Q: What is the target?

A: It is a plasmid stabilization system protein from Campylobacter, or possibly one domain of it.

Q: Here is the target sequence: MNIKFSERFHQNLDEILAFIAKDSIEKAVKFRDELYEKISGAAFMPRRFRKNGLTANDNIRDLIFKGYVVIFEISDENIEILGIYKNNLWQKP

And here is the starting nanobody, numbered sequentially like the target: EVQLVESGGGLVKPGGSLRLSCAASGRTGGIFSMAWFRQAPGKEREFVSAISDGGSTFYADSVKGRFTISRDNAKNSLYLQMNSLRAEDTAVYYCAAVAPEYDGGVPVFIMYWGQGTLVTVSS

A model of the two together, with the target as the first chain:
Amino acid sequence: MNIKFSERFHQNLDEILAFIAKDSIEKAVKFRDELYEKISGAAFMPRRFRKNGLTANDNIRDLIFKGYVVIFEISDENIEILGIYKNNLWQKP
Amino acid sequence: EVQLVESGGGLVKPGGSLRLSCAASGRTGGIFSMAWFRQAPGKEREFVSAISDGGSTFYADSVKGRFTISRDNAKNSLYLQMNSLRAEDTAVYYCAAVAPEYDGGVPVFIMYWGQGTLVTVSS
């Protein structure tokens, strides 16, 4: 499957990278590169990822990366990356 | 614009071993992840194993412990060492790679496929 990125994802990512770059440009670049590598893996077995609990759509999945959640949708031809958001770390026991 | 060519398939007896290779050419500098898939006659293509640019590996449950994926980034090559082969492993094995294409400055990740190499496990 090919992976497409939504405009919302680009906007989300730009804000995150700008925040990290205030501390270190090198860290922001490393974050982006590692994120893209993780996202590329979704192309092989996208249904192994956790179903998004906020939708009734089994084709929408979560990819967890460094305290962020990447939300993506599986279609017959493509995977679309819908956004990336800060993962609030309220974990249930 | 990534081309993938598999090799190393053949006929082997149950319990035997084969090593598959995949050579990548073209614009290989951006390949993020590579994988092996297989398709047995009358079945859907299925995931076998994947390896990221950083070396992280993933295996389908049916091949864990028997198959080992590896990658040589300097040679742009992907390998699959297949041990303890079973009749159920008979399939055409396909190499796949995921790499970016930039269209208007925005990336799209494209999956590229090889043409496949036949592995037959038979007495």
């Amino acid at each position: 499957m090919n992976i497409k990125f939504s405009e919302r994802f680009h906007q989300n990512l730009d804000e995150i990278l700008a925040f990290i770059a205030k501390d270190s440009i090198e860290k922001a670049v490393k974050f982006r590169d590692e994120l893209y590598e993780k996202i590329s893996g979704a192309a092989f077995m996208p249904r192994r990822f956790r179903k998004n609990g906020l939708t009734a759509n089994d084709n929408i999945r979560d990819l967890i990366f460094k305290g962020y959640v990447v939300i993506f949708e599986i279609s017959d031809e493509n995977i679309e990356i819908l956004g990336i958001y800060k993962n609030n770390l309220w974990q249930k026991p | 614009e990534v081309q993938l060519v598999e090799s190393g398939g053949g006929l082997v007896k149950p319990g035997g071993s084969l090593r598959l290779s995949c050579a990548a050419s073209g614009r290989t500098g951006g390949i993020f992840s590579m994988a092996w898939f297989r398709q047995a006659p009358g079945k859907e293509r299925e995931f076998v194993s994947a390896i990221s640019d950083g070396g992280s590996t993933f295996y389908a449950d049916s091949v864990k412990g028997r198959f080992t994926i590896s990658r040589d980034n300097a040679k742009n090559s992907l390998y699959l060492q297949m041990n303890s082969l079973r009749a159920e492993d008979t399939a055409v094995y396909y190499c796949a790679a995921v790499a970016p294409e930039y269209d208007g400055g925005v990336p799209v990740f494209i999956m590229y496929w090889g043409q496949g190499t036949l592995v037959t496990v038979s007495s």

Where is the site?

A: It spans a target helix carrying Tyr36, Glu37, Ser40 and Phe44, and a strand carrying Asn2, Ile3 and Phe5. All structures and effects here are computed rather than measured, with each outcome drawn from comparing predicted interfaces. Each design is compared with the template, the best design so far.

Q: In CDR3, Phe109 pairs its backbone with target Ile3 and nestles among target Ile3, Phe5, Tyr36, Ile39 and Ser40. What is the expected effect of F109H on binding?

A: It is expected to diminish binding. No reliable pose emerges, but histidine is probably too polar for this largely hydrophobic pocket.

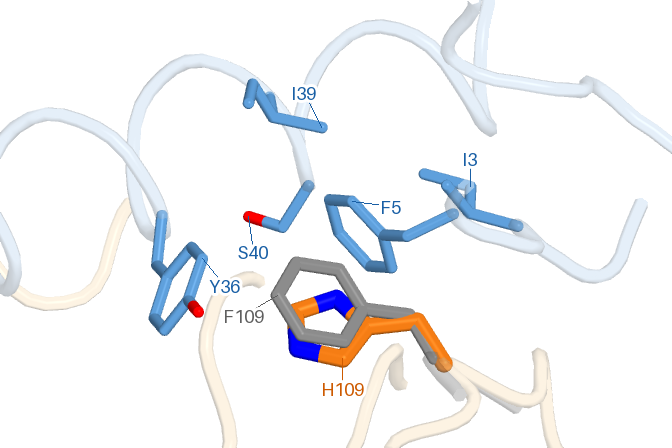
F109H is overlaid on the template's pose near target Ile3, Phe5 and Tyr36, with the old side chain gray, the new orange and target residues blue. Here and below, any dashes link polar atoms that lie close in one sampled model; the text goes by what most predictions agree on, which may be fewer bonds.

Q: In CDR2, Ser52 touches and hydrogen-bonds to target Glu37. Is binding weaker or stronger with S52H?

A: Much weaker, the prediction says. The binder's placement is uncertain; a ring may not fit where the small hydroxyl sits.

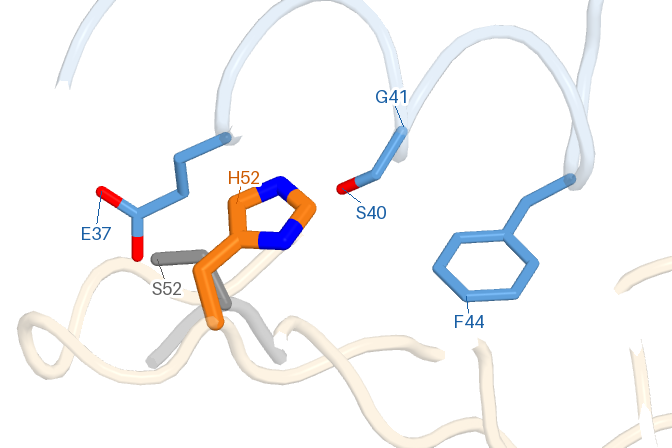
S52H is shown with target Glu37, Ser40 and Phe44.

Q: How would you classify S52R, at that same contact with target Glu37?

A: As strongly detrimental to predicted affinity, with no dependable pose. Arginine could complement the acid's charge, so its bulk is the likelier problem.

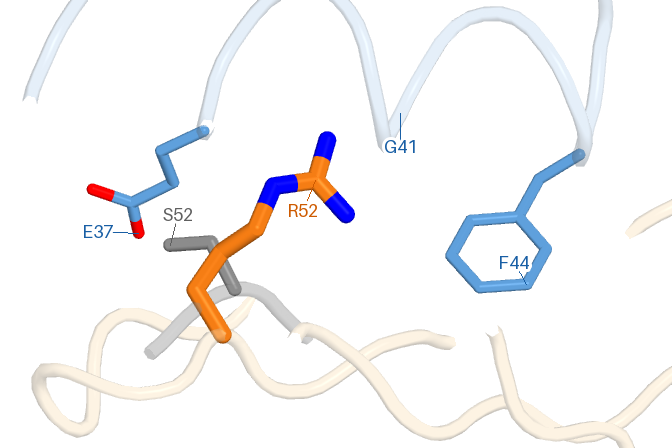
S52R is shown with target Glu37, Gly41 and Phe44.

Q: Pro100 in CDR3 has no consistent target contact. Is binding better after P100M?

A: Better, yes, as modelled, and this becomes the template. Met100 reaches target Tyr36, plausibly adding hydrophobic packing that outweighs binder Pro107 losing touch with target Phe5.

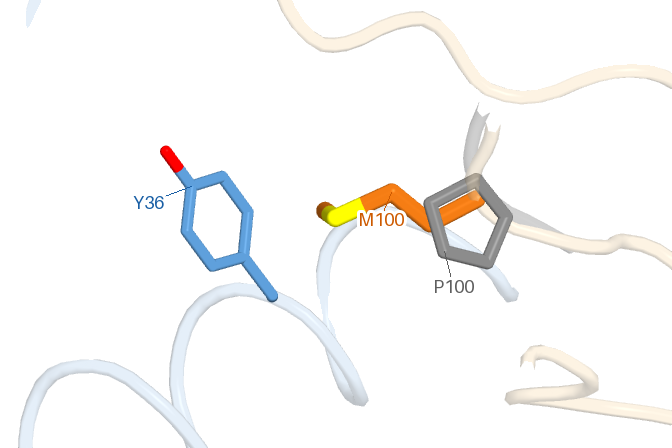
P100M is shown with target Tyr36.

Q: What should F109I do in the pocket lined by target Ile3, Phe5 and Ile39?

A: It is expected to diminish binding greatly. The pose is unresolved, but hydrophobicity alone seems insufficient: isoleucine's branch next to the backbone may fit poorly.

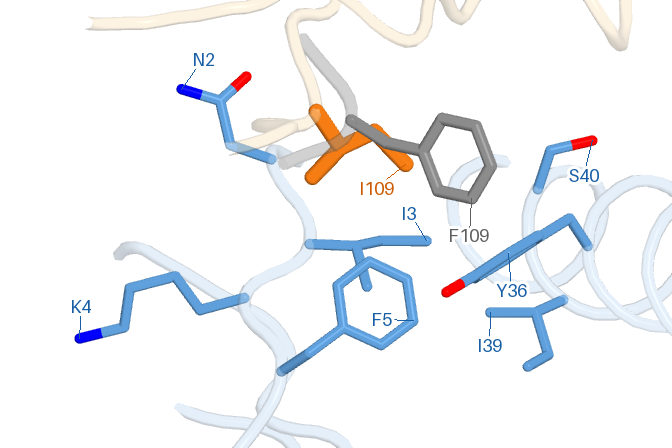
F109I is overlaid on the template's pose near target Ile3, Phe5 and Ile39.

Q: Ser33 in CDR1 hydrogen-bonds to target Ser40 and touches target Phe44. Weaker or stronger with S33G?

A: Neither, by prediction, so serine stays. Gly33 only grazes target Phe44, while binder Val98 gains contact with target Ala43, perhaps offsetting the lost hydrogen bond.

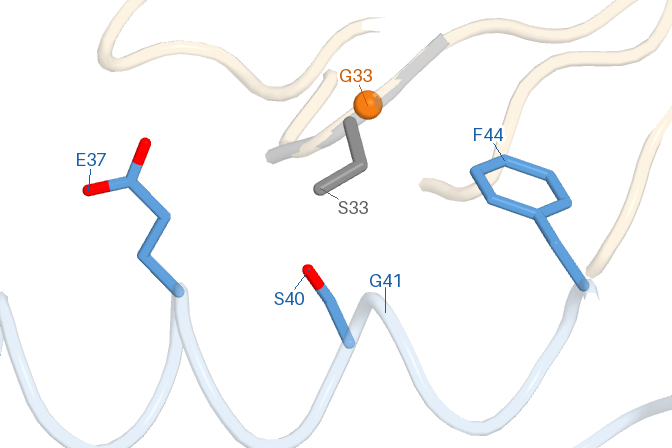
S33G is shown with target Ser40 and Phe44.

Q: Binder Met100 rests against target Tyr36. Is M100W enhancing, neutral or detrimental?

A: Strongly detrimental to computed affinity. No trustworthy pose results; the rigid indole may be too large where flexible methionine fits.

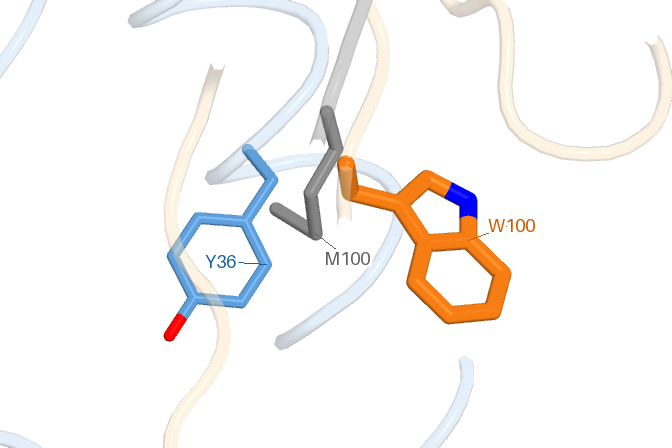
M100W is shown with target Tyr36.

Q: Val98 in CDR3 sits against target Ser40 and Phe44. Is binding better after V98R?

A: No, it is predicted to be far worse. The binder cannot be placed reliably, possibly because a long, charged side chain disrupts close packing.

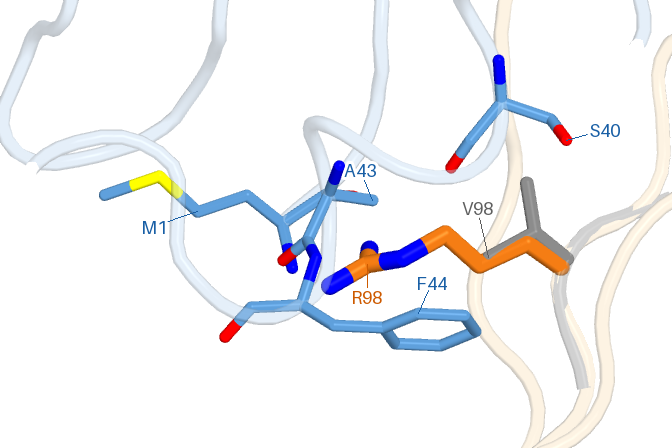
V98R is overlaid on the template's pose near target Ser40, Ala43 and Phe44.

Q: What is expected from S52K, replacing the serine that hydrogen-bonds to target Glu37?

A: Binding is expected to fall sharply, and the pose is uncertain. Histidine, arginine and lysine all faring badly suggests limited room here.

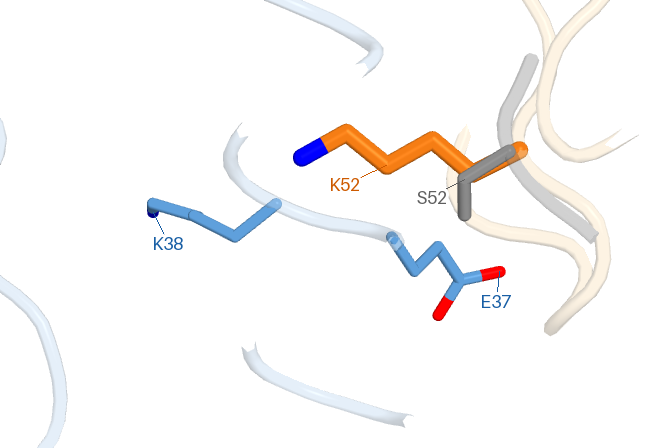
S52K is shown with target Glu37 and Lys38.

Q: Phe32 in CDR1 currently touches target Tyr36, Glu37 and Ser40. Weaker or stronger with F32L?

A: Stronger in the prediction, making this the template. Leu32 keeps only target Ser40, so the contacts do not explain the gain.

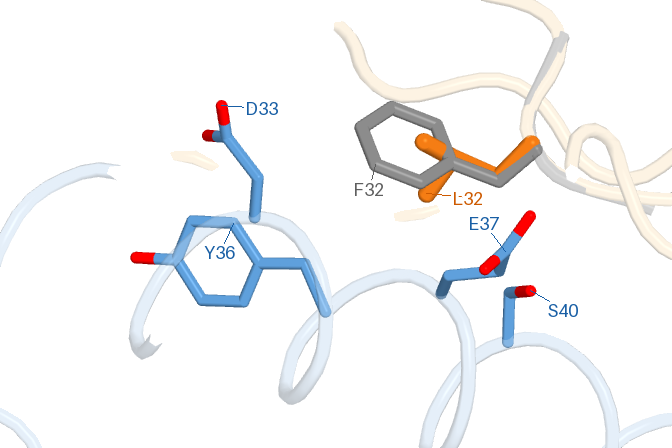
F32L is shown with target Tyr36, Glu37 and Ser40.

Q: How would you classify L32H, replacing that leucine against target Ser40?

A: As strongly detrimental to modelled affinity. There is no convincing pose, but this position may need a nonpolar side chain.

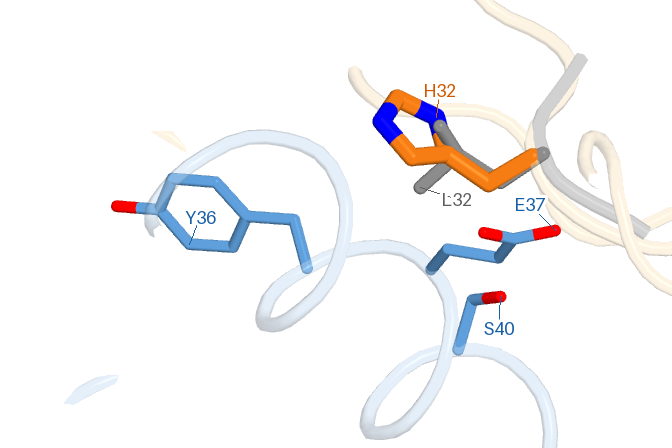
L32H is shown with target Tyr36, Glu37 and Ser40.

Q: Ile110 in CDR3 contacts target Asn2. Is binding better after I110F?

A: No, predicted binding is worse. Phe110 still touches target Asn2, so the contacts leave the loss unexplained.

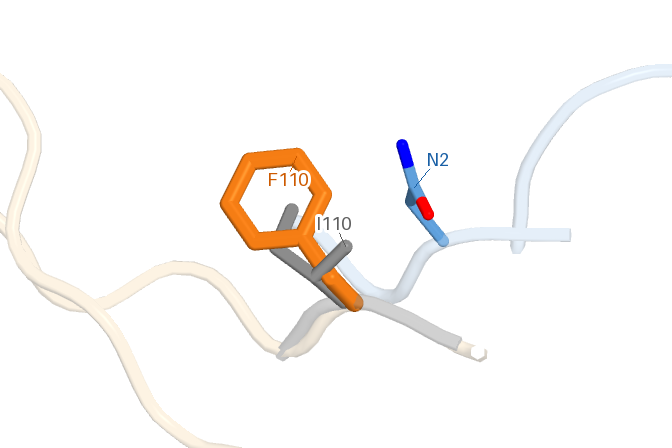
I110F is shown with target Asn2.

Q: Pro107 in CDR3 now lies against target His10. What should P107F do?

A: It is expected to have little effect, so proline stays. Phe107 reaches target Phe5, His10 and Tyr36, but target Glu37 loses its packing with binder Ser52 and its hydrogen bond to binder Asp53's backbone. The changes may cancel.

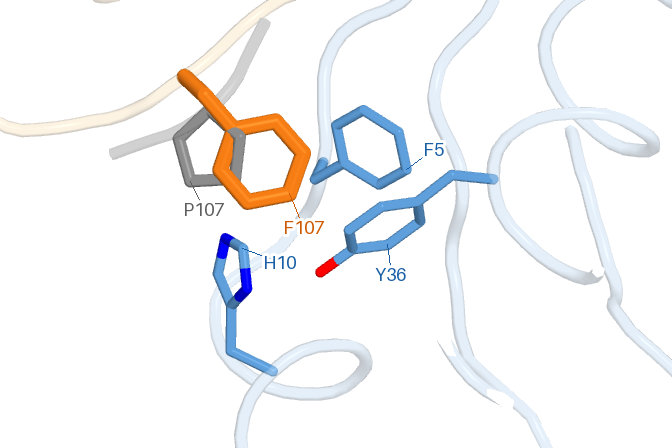
P107F is shown with target Phe5, His10 and Tyr36.

Q: Phe58 in CDR2 just brushes target Arg48. Weaker or stronger with F58D?

A: Stronger, as computed, and this becomes the template. Asp58 forms a salt bridge with target Arg48, which probably offers more than a glancing aromatic contact.

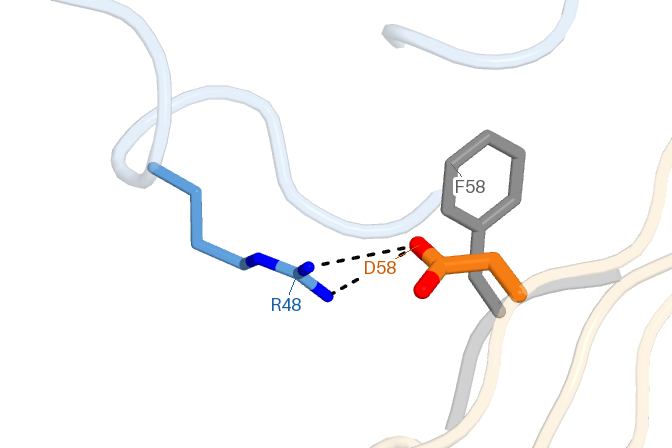
F58D is shown with target Arg48.

Q: Returning to binder Val98, against target Ser40 and Phe44, is V98H enhancing, neutral or detrimental?

A: Strongly detrimental to predicted affinity. His98 hydrogen-bonds to the backbones of target Met1 and Ser40 and to that serine's side chain, and touches target Ile3, Ser40, Ala43 and Phe44. However, binder Met111 loses target Ala43. Crowding and burying a polar group may cost more than the new bonds return.

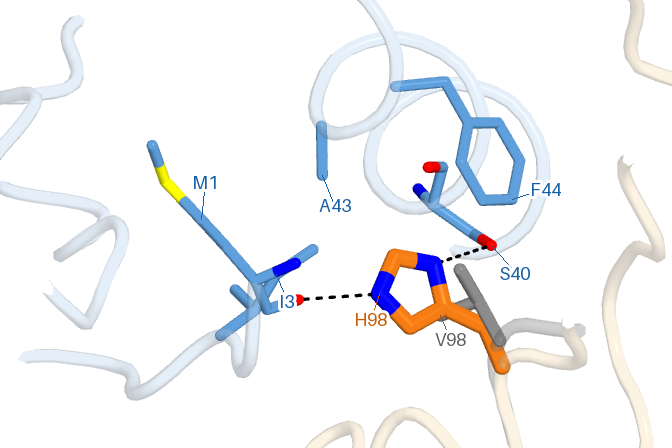
V98H is shown with target Met1, Ser40, Ala43 and Phe44.

Q: In this template, binder Leu32 touches target Tyr36 and Ser40. Is binding better after L32R?

A: No, it is modelled as far worse. Arg32 retains only target Ser40, although binder Asp53 no longer sits close to the like-charged target Glu37. As with histidine, polarity seems unwelcome here.

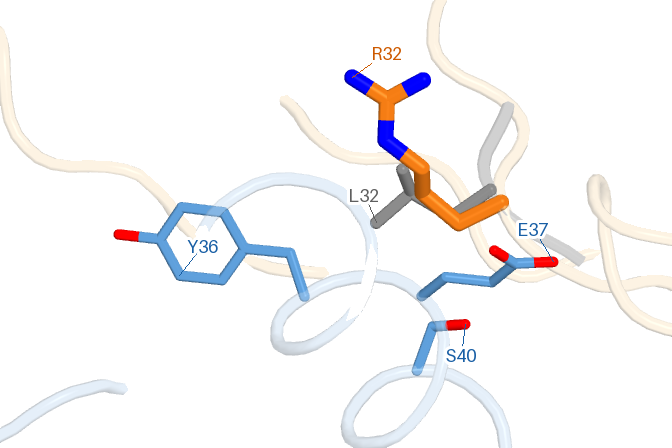
L32R is shown with target Tyr36, Glu37 and Ser40.

Q: What is expected from F109L, in the pocket formed by target Ile3, Phe5, Tyr36, Ile39 and Ser40?

A: Essentially no change in predicted binding, so phenylalanine stays. Leu109 keeps the backbone pairing and every neighbor except target Tyr36, while binder Leu32 gains target Glu37. Leucine branches farther out than isoleucine, which may explain why it fits.

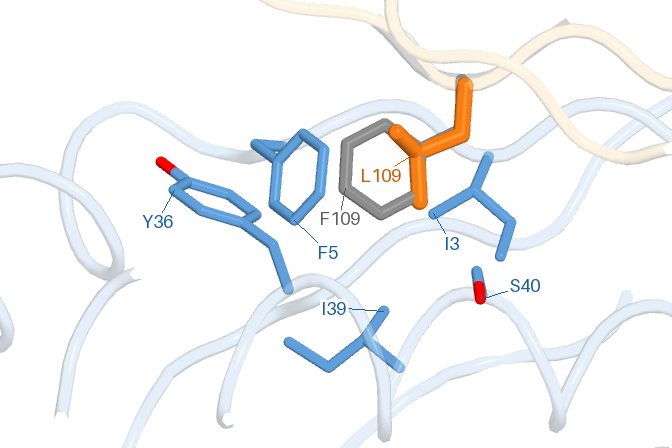
F109L is shown with target Ile3, Phe5, Tyr36 and Ile39.

Q: Asp53 in CDR2 lies near target Glu37, also negative. Weaker or stronger with D53Y?

A: Neither, as predicted, so aspartate stays. Tyr53 hardly reaches target Glu37, and binder Ser33 gains packing against target Ser40. The repulsion may have cost little.

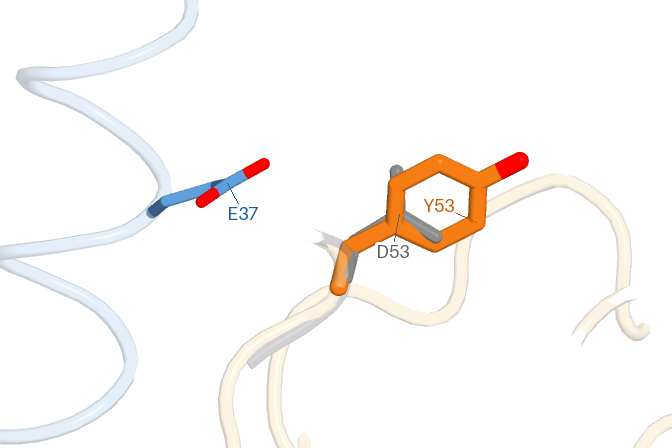
D53Y is shown with target Glu37.

Q: Which design ranks best overall?

A: The one carrying the replacements P100M, F32L and F58D. Its predicted binding is far better than the start's, and its interface is modelled with confidence.

Its sequence is: EVQLVESGGGLVKPGGSLRLSCAASGRTGGILSMAWFRQAPGKEREFVSAISDGGSTDYADSVKGRFTISRDNAKNSLYLQMNSLRAEDTAVYYCAAVAMEYDGGVPVFIMYWGQGTLVTVSS

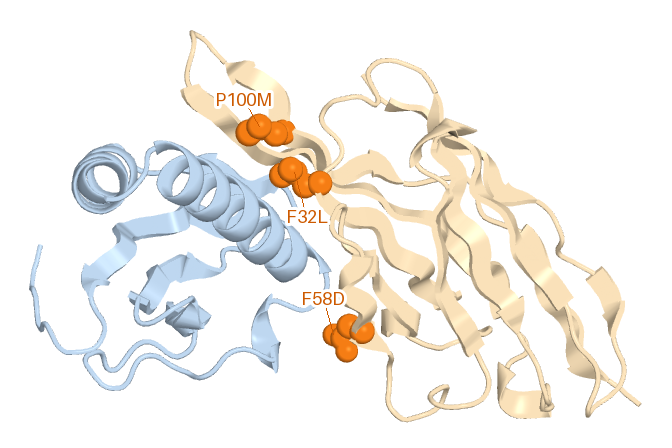
The final complex shows the target in pale blue, the binder in pale orange and side chains differing from the start as orange spheres.

Q: What does this target want from a binder?

A: The predictions favor a largely hydrophobic cradle around target Phe44, including binder Ala35, Phe37, Phe47, Ala50, Val98 and Met111. They favor phenylalanine or leucine at binder position 109, filling the pocket while its backbone pairs with target Ile3. Elsewhere on the binder, they prefer leucine at 32 and flexible methionine at 100 near target Tyr36, aspartate at 58 facing target Arg48, compact valine at 98 and small serine at 52.

They disfavor histidine or arginine at binder positions 32 and 98, large side chains at 52, tryptophan at 100, histidine or isoleucine at 109, and phenylalanine at 110. Extra contacts alone do not ensure better predicted binding; size, shape and polarity appear to matter more.